# Designing a minibinder for a dehydrogenase NAD-binding domain

Our target was a 3-hydroxyacyl-CoA dehydrogenase NAD-binding domain-containing protein from Streptomycetaceae, possibly just one domain of it. Its site combined an exposed strand edge with a neighbouring helix.

Target sequence: MAFTVPADVENRPVAVIGSGTLGRRIALMFATRGGEVRIYDKSKEAGEAARAYVVENVAEVAAGIEGGSPGRAGVTDDMAEALAGAWLVVEAVPERLGAPTCPPDRASC

Starting minibinder, 78 residues: QYLYVRIRQEGDYLTIQFFESDKVVFVVTASLDPNSEEAKKAYEEAKKYLDKNYPGLEVRPFVVDGGKLLVIQPKKPQ

The predicted pose of the binder on its target:
């Protein structure tokens, strides 16, 4: 197996690459269990809008989930910062053309 | 070491790709319509894949803004 769930996974963030409608929904999902989610976007304005969406909704959504707890959401325009310590990285890709995207800092494309 | 997942939305459908070492190792197509057979099949397919390949993880459905997404999360210790 290439990936193994780390023992401290509950203390590690989830990184979400992209802050559009899909990305912020994904970030909200992962913030409902009391953990940390980091939102990456080149646009600081877009990233902050996505963080605000999560912060505005997470308490209500988490209250409706068994075992739910409002988590934290951060934003960065620095990919290395987004990926640092993450156990899961979710890339939300725009619908157009779908140009191939390699994972950052893992391989060239 | 992290698990990398790419999610692409095309209309009411999501294509979800799991990567290991920059290679796609699993693909599932889901519907955002929570009542569709496609959404139910995608959940079952994702659950089966995770149970086999990443036994410390689980998948659960998650509804937000009228759509349904799949959440990957660590299993709770017993």

The binder's first strand paired with the target backbone from Trp87 to Val93, while its fourth and fifth strands faced the helix bearing Arg25, Met29 and Arg33. Each mutant was made from the best design so far, the baseline, and compared with it. All structures and verdicts here were computed, and no affinity was measured.

## The sheet and its surroundings

We began with Q73A, at a binder glutamine that hydrogen-bonded to target Arg33. Predicted affinity was about the same. Alanine simply rested against the arginine, so the bond seemed dispensable. The baseline stood.

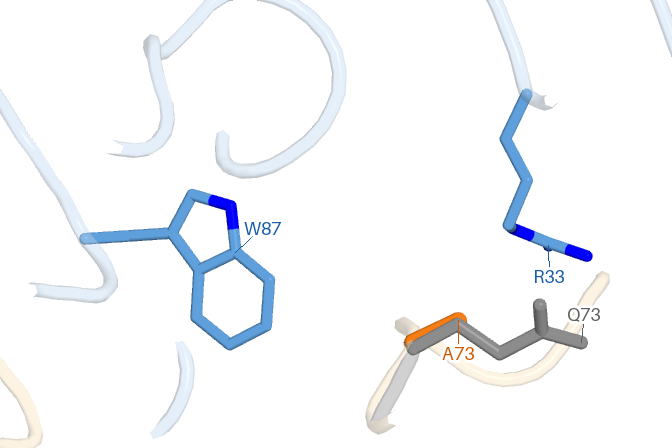
Q73A near target Arg33 and Trp87, with the old side chain gray, the new one orange and target residues blue. These views use one predicted model apiece and draw its polar contacts as dashes; the description keeps to bonds found in a majority of the models.

N53S changed a residue in the binder's helix that had no steady target contact. The modelled interface was essentially unchanged, and Asn53 stayed. Serine made no lasting contact either.

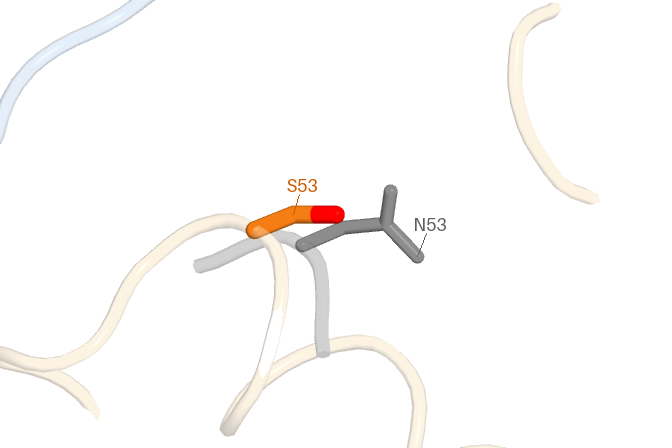
N53S, with no target residue close enough to draw.

On the fourth strand, F62I replaced a ring lying against target Met29, Thr32, Val61 and Ile65. The modelled interaction got stronger, and this became the baseline. Isoleucine kept only Ile65, but binder Val64 now reached target Leu28, and Arg60 and Asp65 formed new hydrogen bonds with the target. Perhaps the smaller hydrophobe let the strand settle closer.

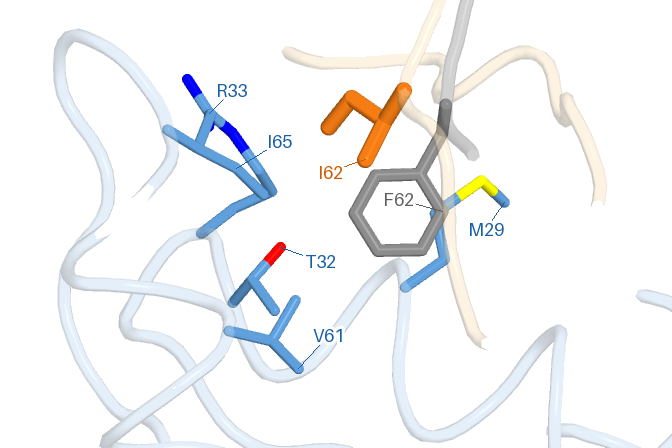
F62I among target Met29, Thr32, Arg33, Val61 and Ile65.

Binder Arg60, close to the like-charged target Arg33 and bonded to the backbone of Glu66, was the site of R60K. Predicted affinity held level, and arginine remained. Lysine preserved both the bond and the potential repulsion.

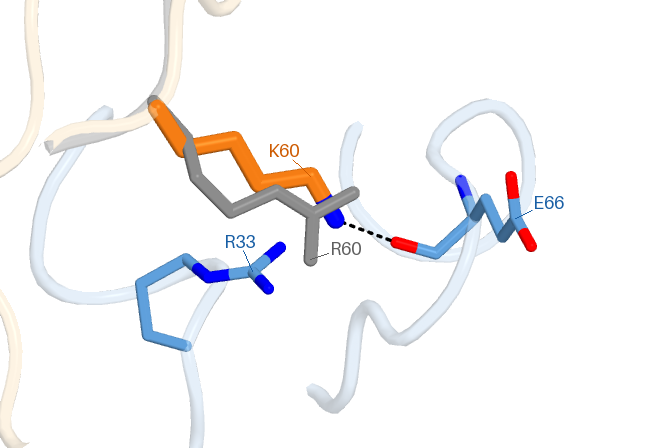
R60K beside target Arg33 and Glu66.

G11R altered a binder loop glycine that only grazed target Glu95. The result was a poorer predicted binder, which was set aside. Arginine formed no salt bridge there. Binder Gln9 gained contacts, while others were lost, including Asp65's backbone hydrogen bond with target Arg25. The loop may have needed glycine's flexibility.

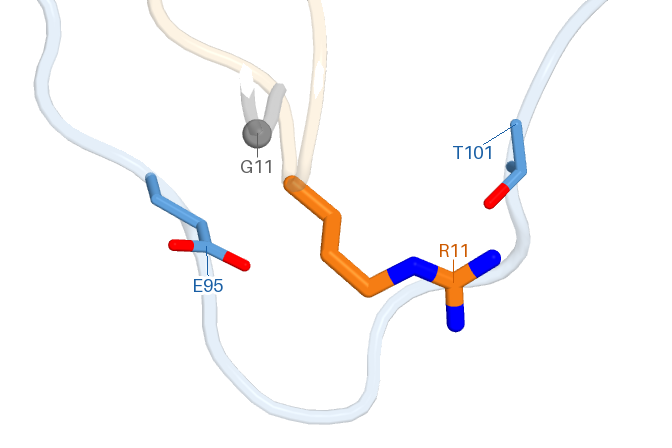
G11R near target Glu95 and Thr101.

Q73D and P74A came together, removing a glutamine bonded to target Arg33 and a proline packed against Val9 and Glu10. The modelled interface deteriorated, and neither was kept. Aspartate made a salt bridge with Arg33, but alanine hardly reached Val9. Losing proline's packing and rigidity may have outweighed the charge pair, though the two effects could not be separated.

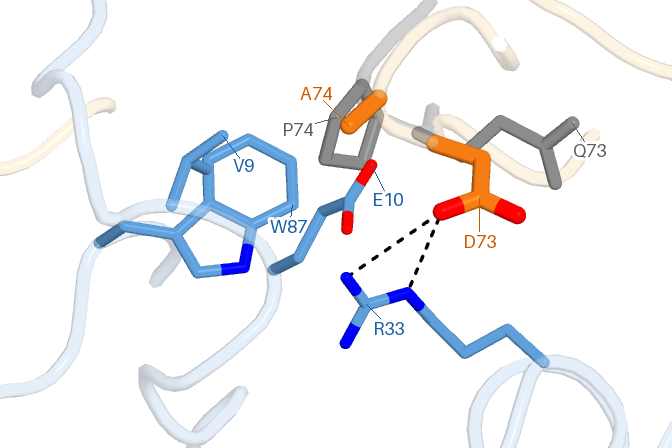
Q73D and P74A with target Val9, Glu10, Arg33 and Trp87.

I62D took us back to the binder isoleucine resting on target Ile65. The modelled interaction got weaker, so isoleucine stayed. Aspartate touched Met29 instead, and binder Val64 lost target Leu28. A carboxylate probably gave up water too reluctantly to suit this greasy patch.

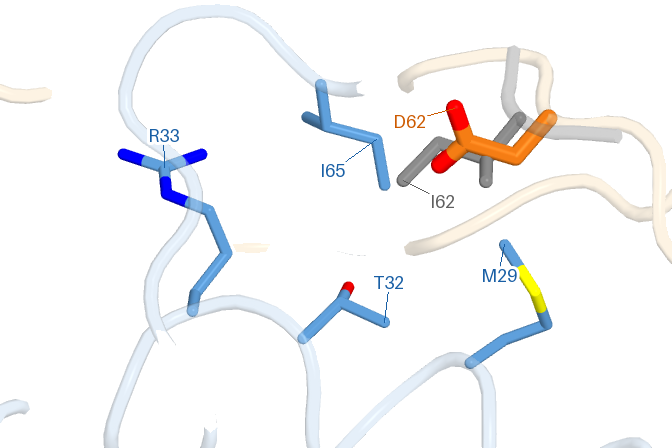
I62D amid target Met29, Thr32, Arg33 and Ile65.

## Around Trp87

The pair Y2D and L57R changed binder residues that flanked target Trp87, with Tyr2 also touching Val89 and Leu57 touching Val5. Predicted affinity was far lower, and the pair was dropped. No reliable bound arrangement emerged. Putting charges on a hydrophobic surface was a plausible cause, but either mutation could have been responsible.

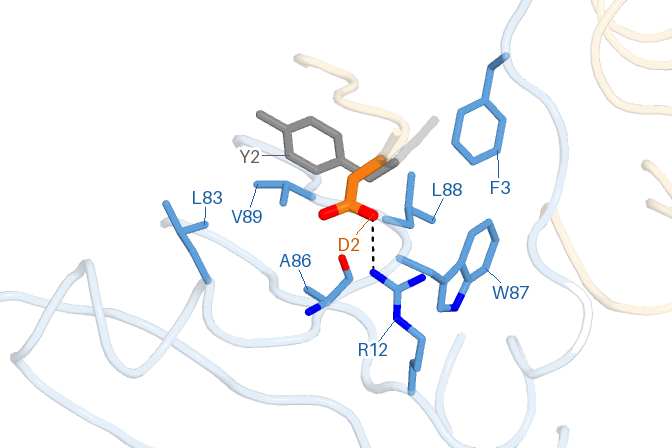
Y2D with target Phe3, Arg12, Leu83, Ala86, Trp87, Leu88 and Val89.

## Along the Met29 helix

V71Q replaced a fifth-strand valine packed on target Met29, Phe30 and Arg33. This mutant was a better predicted binder and became the baseline. Glutamine retained that packing and added hydrogen bonds to Thr32 and the Met29 backbone. Its carbon stem apparently covered the helix while its amide found polar partners.

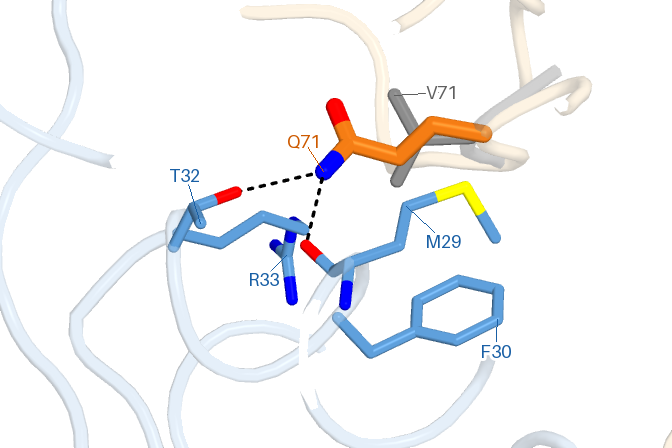
V71Q against target Met29, Phe30, Thr32 and Arg33.

Y54W and L69W were tried together, at a binder tyrosine touching target Phe3 and a leucine touching Arg25, Ile26 and Met29. The modelled interface deteriorated sharply, and both were discarded. The tryptophans kept those partners, and Trp69 added Leu22, but binder Ile7, Val64 and Ile72 each lost packing. Extra bulk may have disturbed the fit, although neither mutation was tested alone.

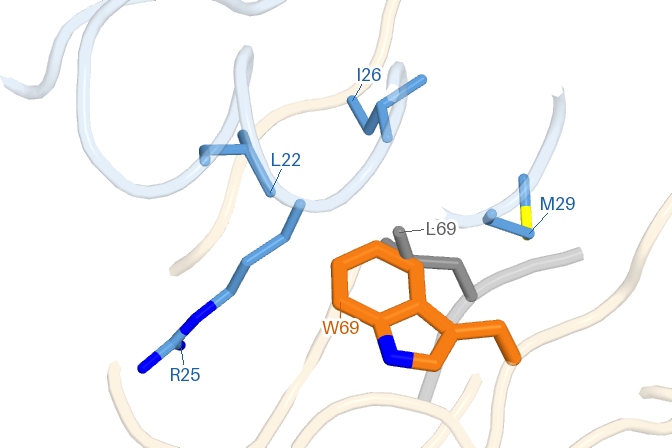
L69W against target Leu22, Arg25, Ile26 and Met29.

## The binder's ends and fourth strand

Q1S shortened the binder's first residue, which only brushed target Phe3 and Ala86. Predicted affinity scarcely moved, and glutamine stayed. Serine's contacts were similarly faint, as one might expect at a loose chain end.

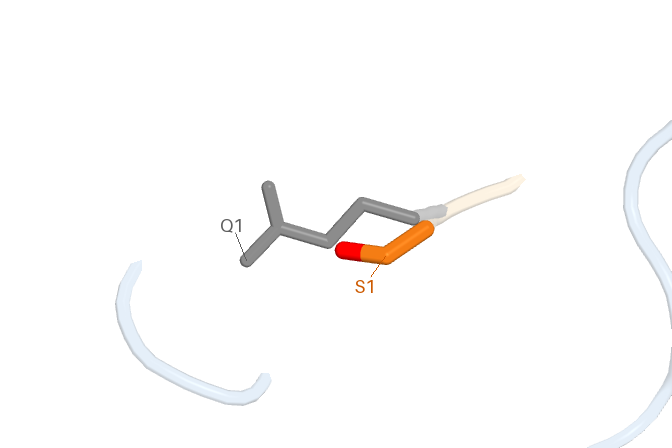
Q1S, with no target residue near enough to show.

V64S exchanged a binder valine seated on target Arg25, Leu28 and Met29. The modelled interaction got much weaker, and valine was retained. Serine had no steady contact, and binder Gln9 and Arg60 lost hydrogen bonds to the target backbone. Valine's branched hydrocarbon had probably helped anchor the whole sheet.

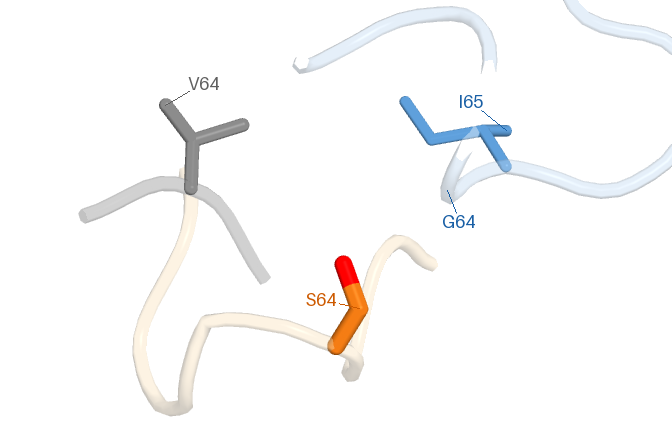
V64S near target Gly64 and Ile65, with the old binder laid onto the new pose.

Q73A returned, this time with K76R. Binder Gln73 was now packing on target Arg33, and Lys76 had no steady partner. Predicted affinity was higher, and both mutations entered the baseline. Alanine still touched Arg33. Arg76 formed a salt bridge with target Glu10, hydrogen-bonded to the backbones of Arg33 and Gly67, and packed on Arg33 despite their like charges. Since Q73A alone had been neutral on an earlier baseline, arginine's multi-pronged guanidinium was the likelier contributor, though K76R was never tried by itself.

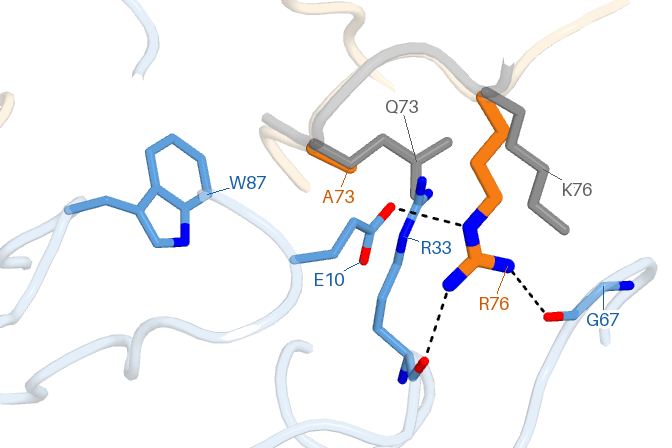
Q73A and K76R with target Glu10, Arg33, Gly67 and Trp87.

I62A trimmed the binder isoleucine, by now touching both target Met29 and Ile65. This gave a far poorer predicted binder, and the baseline held. Alanine lost Ile65, and binder Gln71 lost its bond to target Thr32. Taken with phenylalanine and aspartate, this suggested a need for a medium-sized hydrophobe.

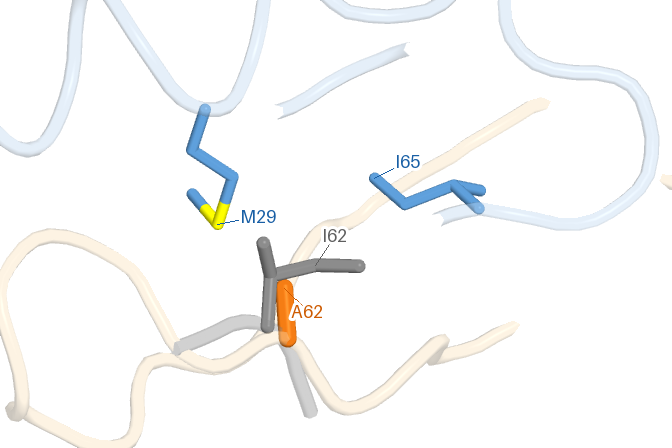
I62A between target Met29 and Ile65.

## The paired strand

R8M swapped a binder arginine that lay against target Val93. The modelled interaction was about as strong as before, and arginine remained. Methionine packed on the same valine, suggesting that a long carbon chain sufficed without the charge.

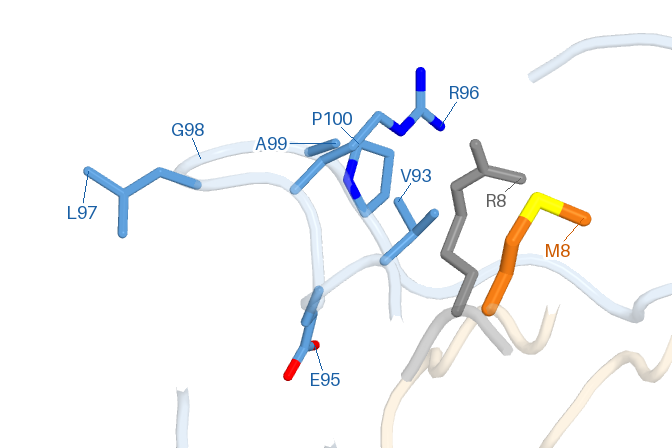
R8M near target Val93 and the loop from Glu95 to Pro100.

Q1F and I7T combined a change at the lightly touching binder terminus with one at Ile7, which packed on target Ile26 and Val90 and paired with the backbone of Glu91 and Val93. Predicted affinity was much lower, and neither was adopted. Phe1 gained Trp87 and Val89, while Thr7 kept the backbone pairing and Ile26 but traded Val90 for Leu22. Contacts shifted at binder Tyr2 and Leu3, and Gln9 lost its pairing. Either a polar group among hydrophobes or a rearranged terminus could have explained the result.

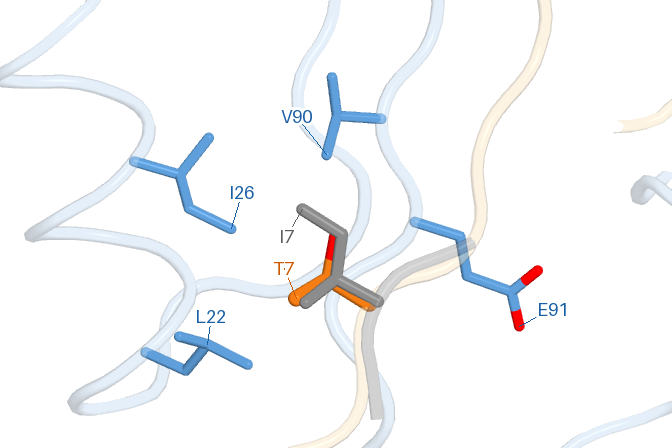
I7T among target Leu22, Ile26, Val90 and Glu91.

## What this target wants

The best design carried F62I, V71Q, Q73A and K76R. It was a far better predicted binder than the start, with a confidently modelled interface.

Final sequence: QYLYVRIRQEGDYLTIQFFESDKVVFVVTASLDPNSEEAKKAYEEAKKYLDKNYPGLEVRPIVVDGGKLLQIAPKRPQ

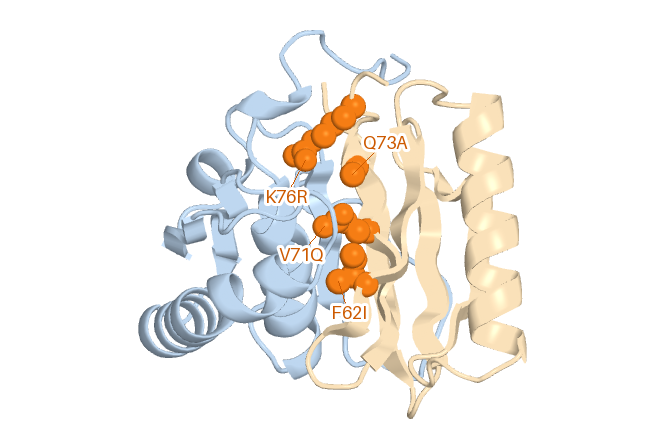
The final complex, with the target pale blue, the binder pale orange and side chains that differ from the start as orange spheres.

The predictions favored keeping the binder's first strand paired along target Trp87 to Val93, with hydrophobic support from binder Tyr2, Leu3, Ile7 and Leu57, and a salt bridge from Arg6 to target Glu91. Against the helix, they favored moderately sized aliphatic side chains at binder positions 62, 64 and 69, and glutamine at 71 to combine packing with hydrogen bonds. At the rim, the preferred design kept Pro74 and used Arg76 to reach target Glu10 and nearby backbone. Binder positions 1, 8, 53, 60 and 73 tolerated the single substitutions tried.

The predictions argued against shrinking or charging position 62, putting serine at 64, or replacing Gly11 with arginine. Less decisively, because those mutations came in pairs, they discouraged charges at 2 and 57, tryptophans at 54 and 69, and threonine at 7.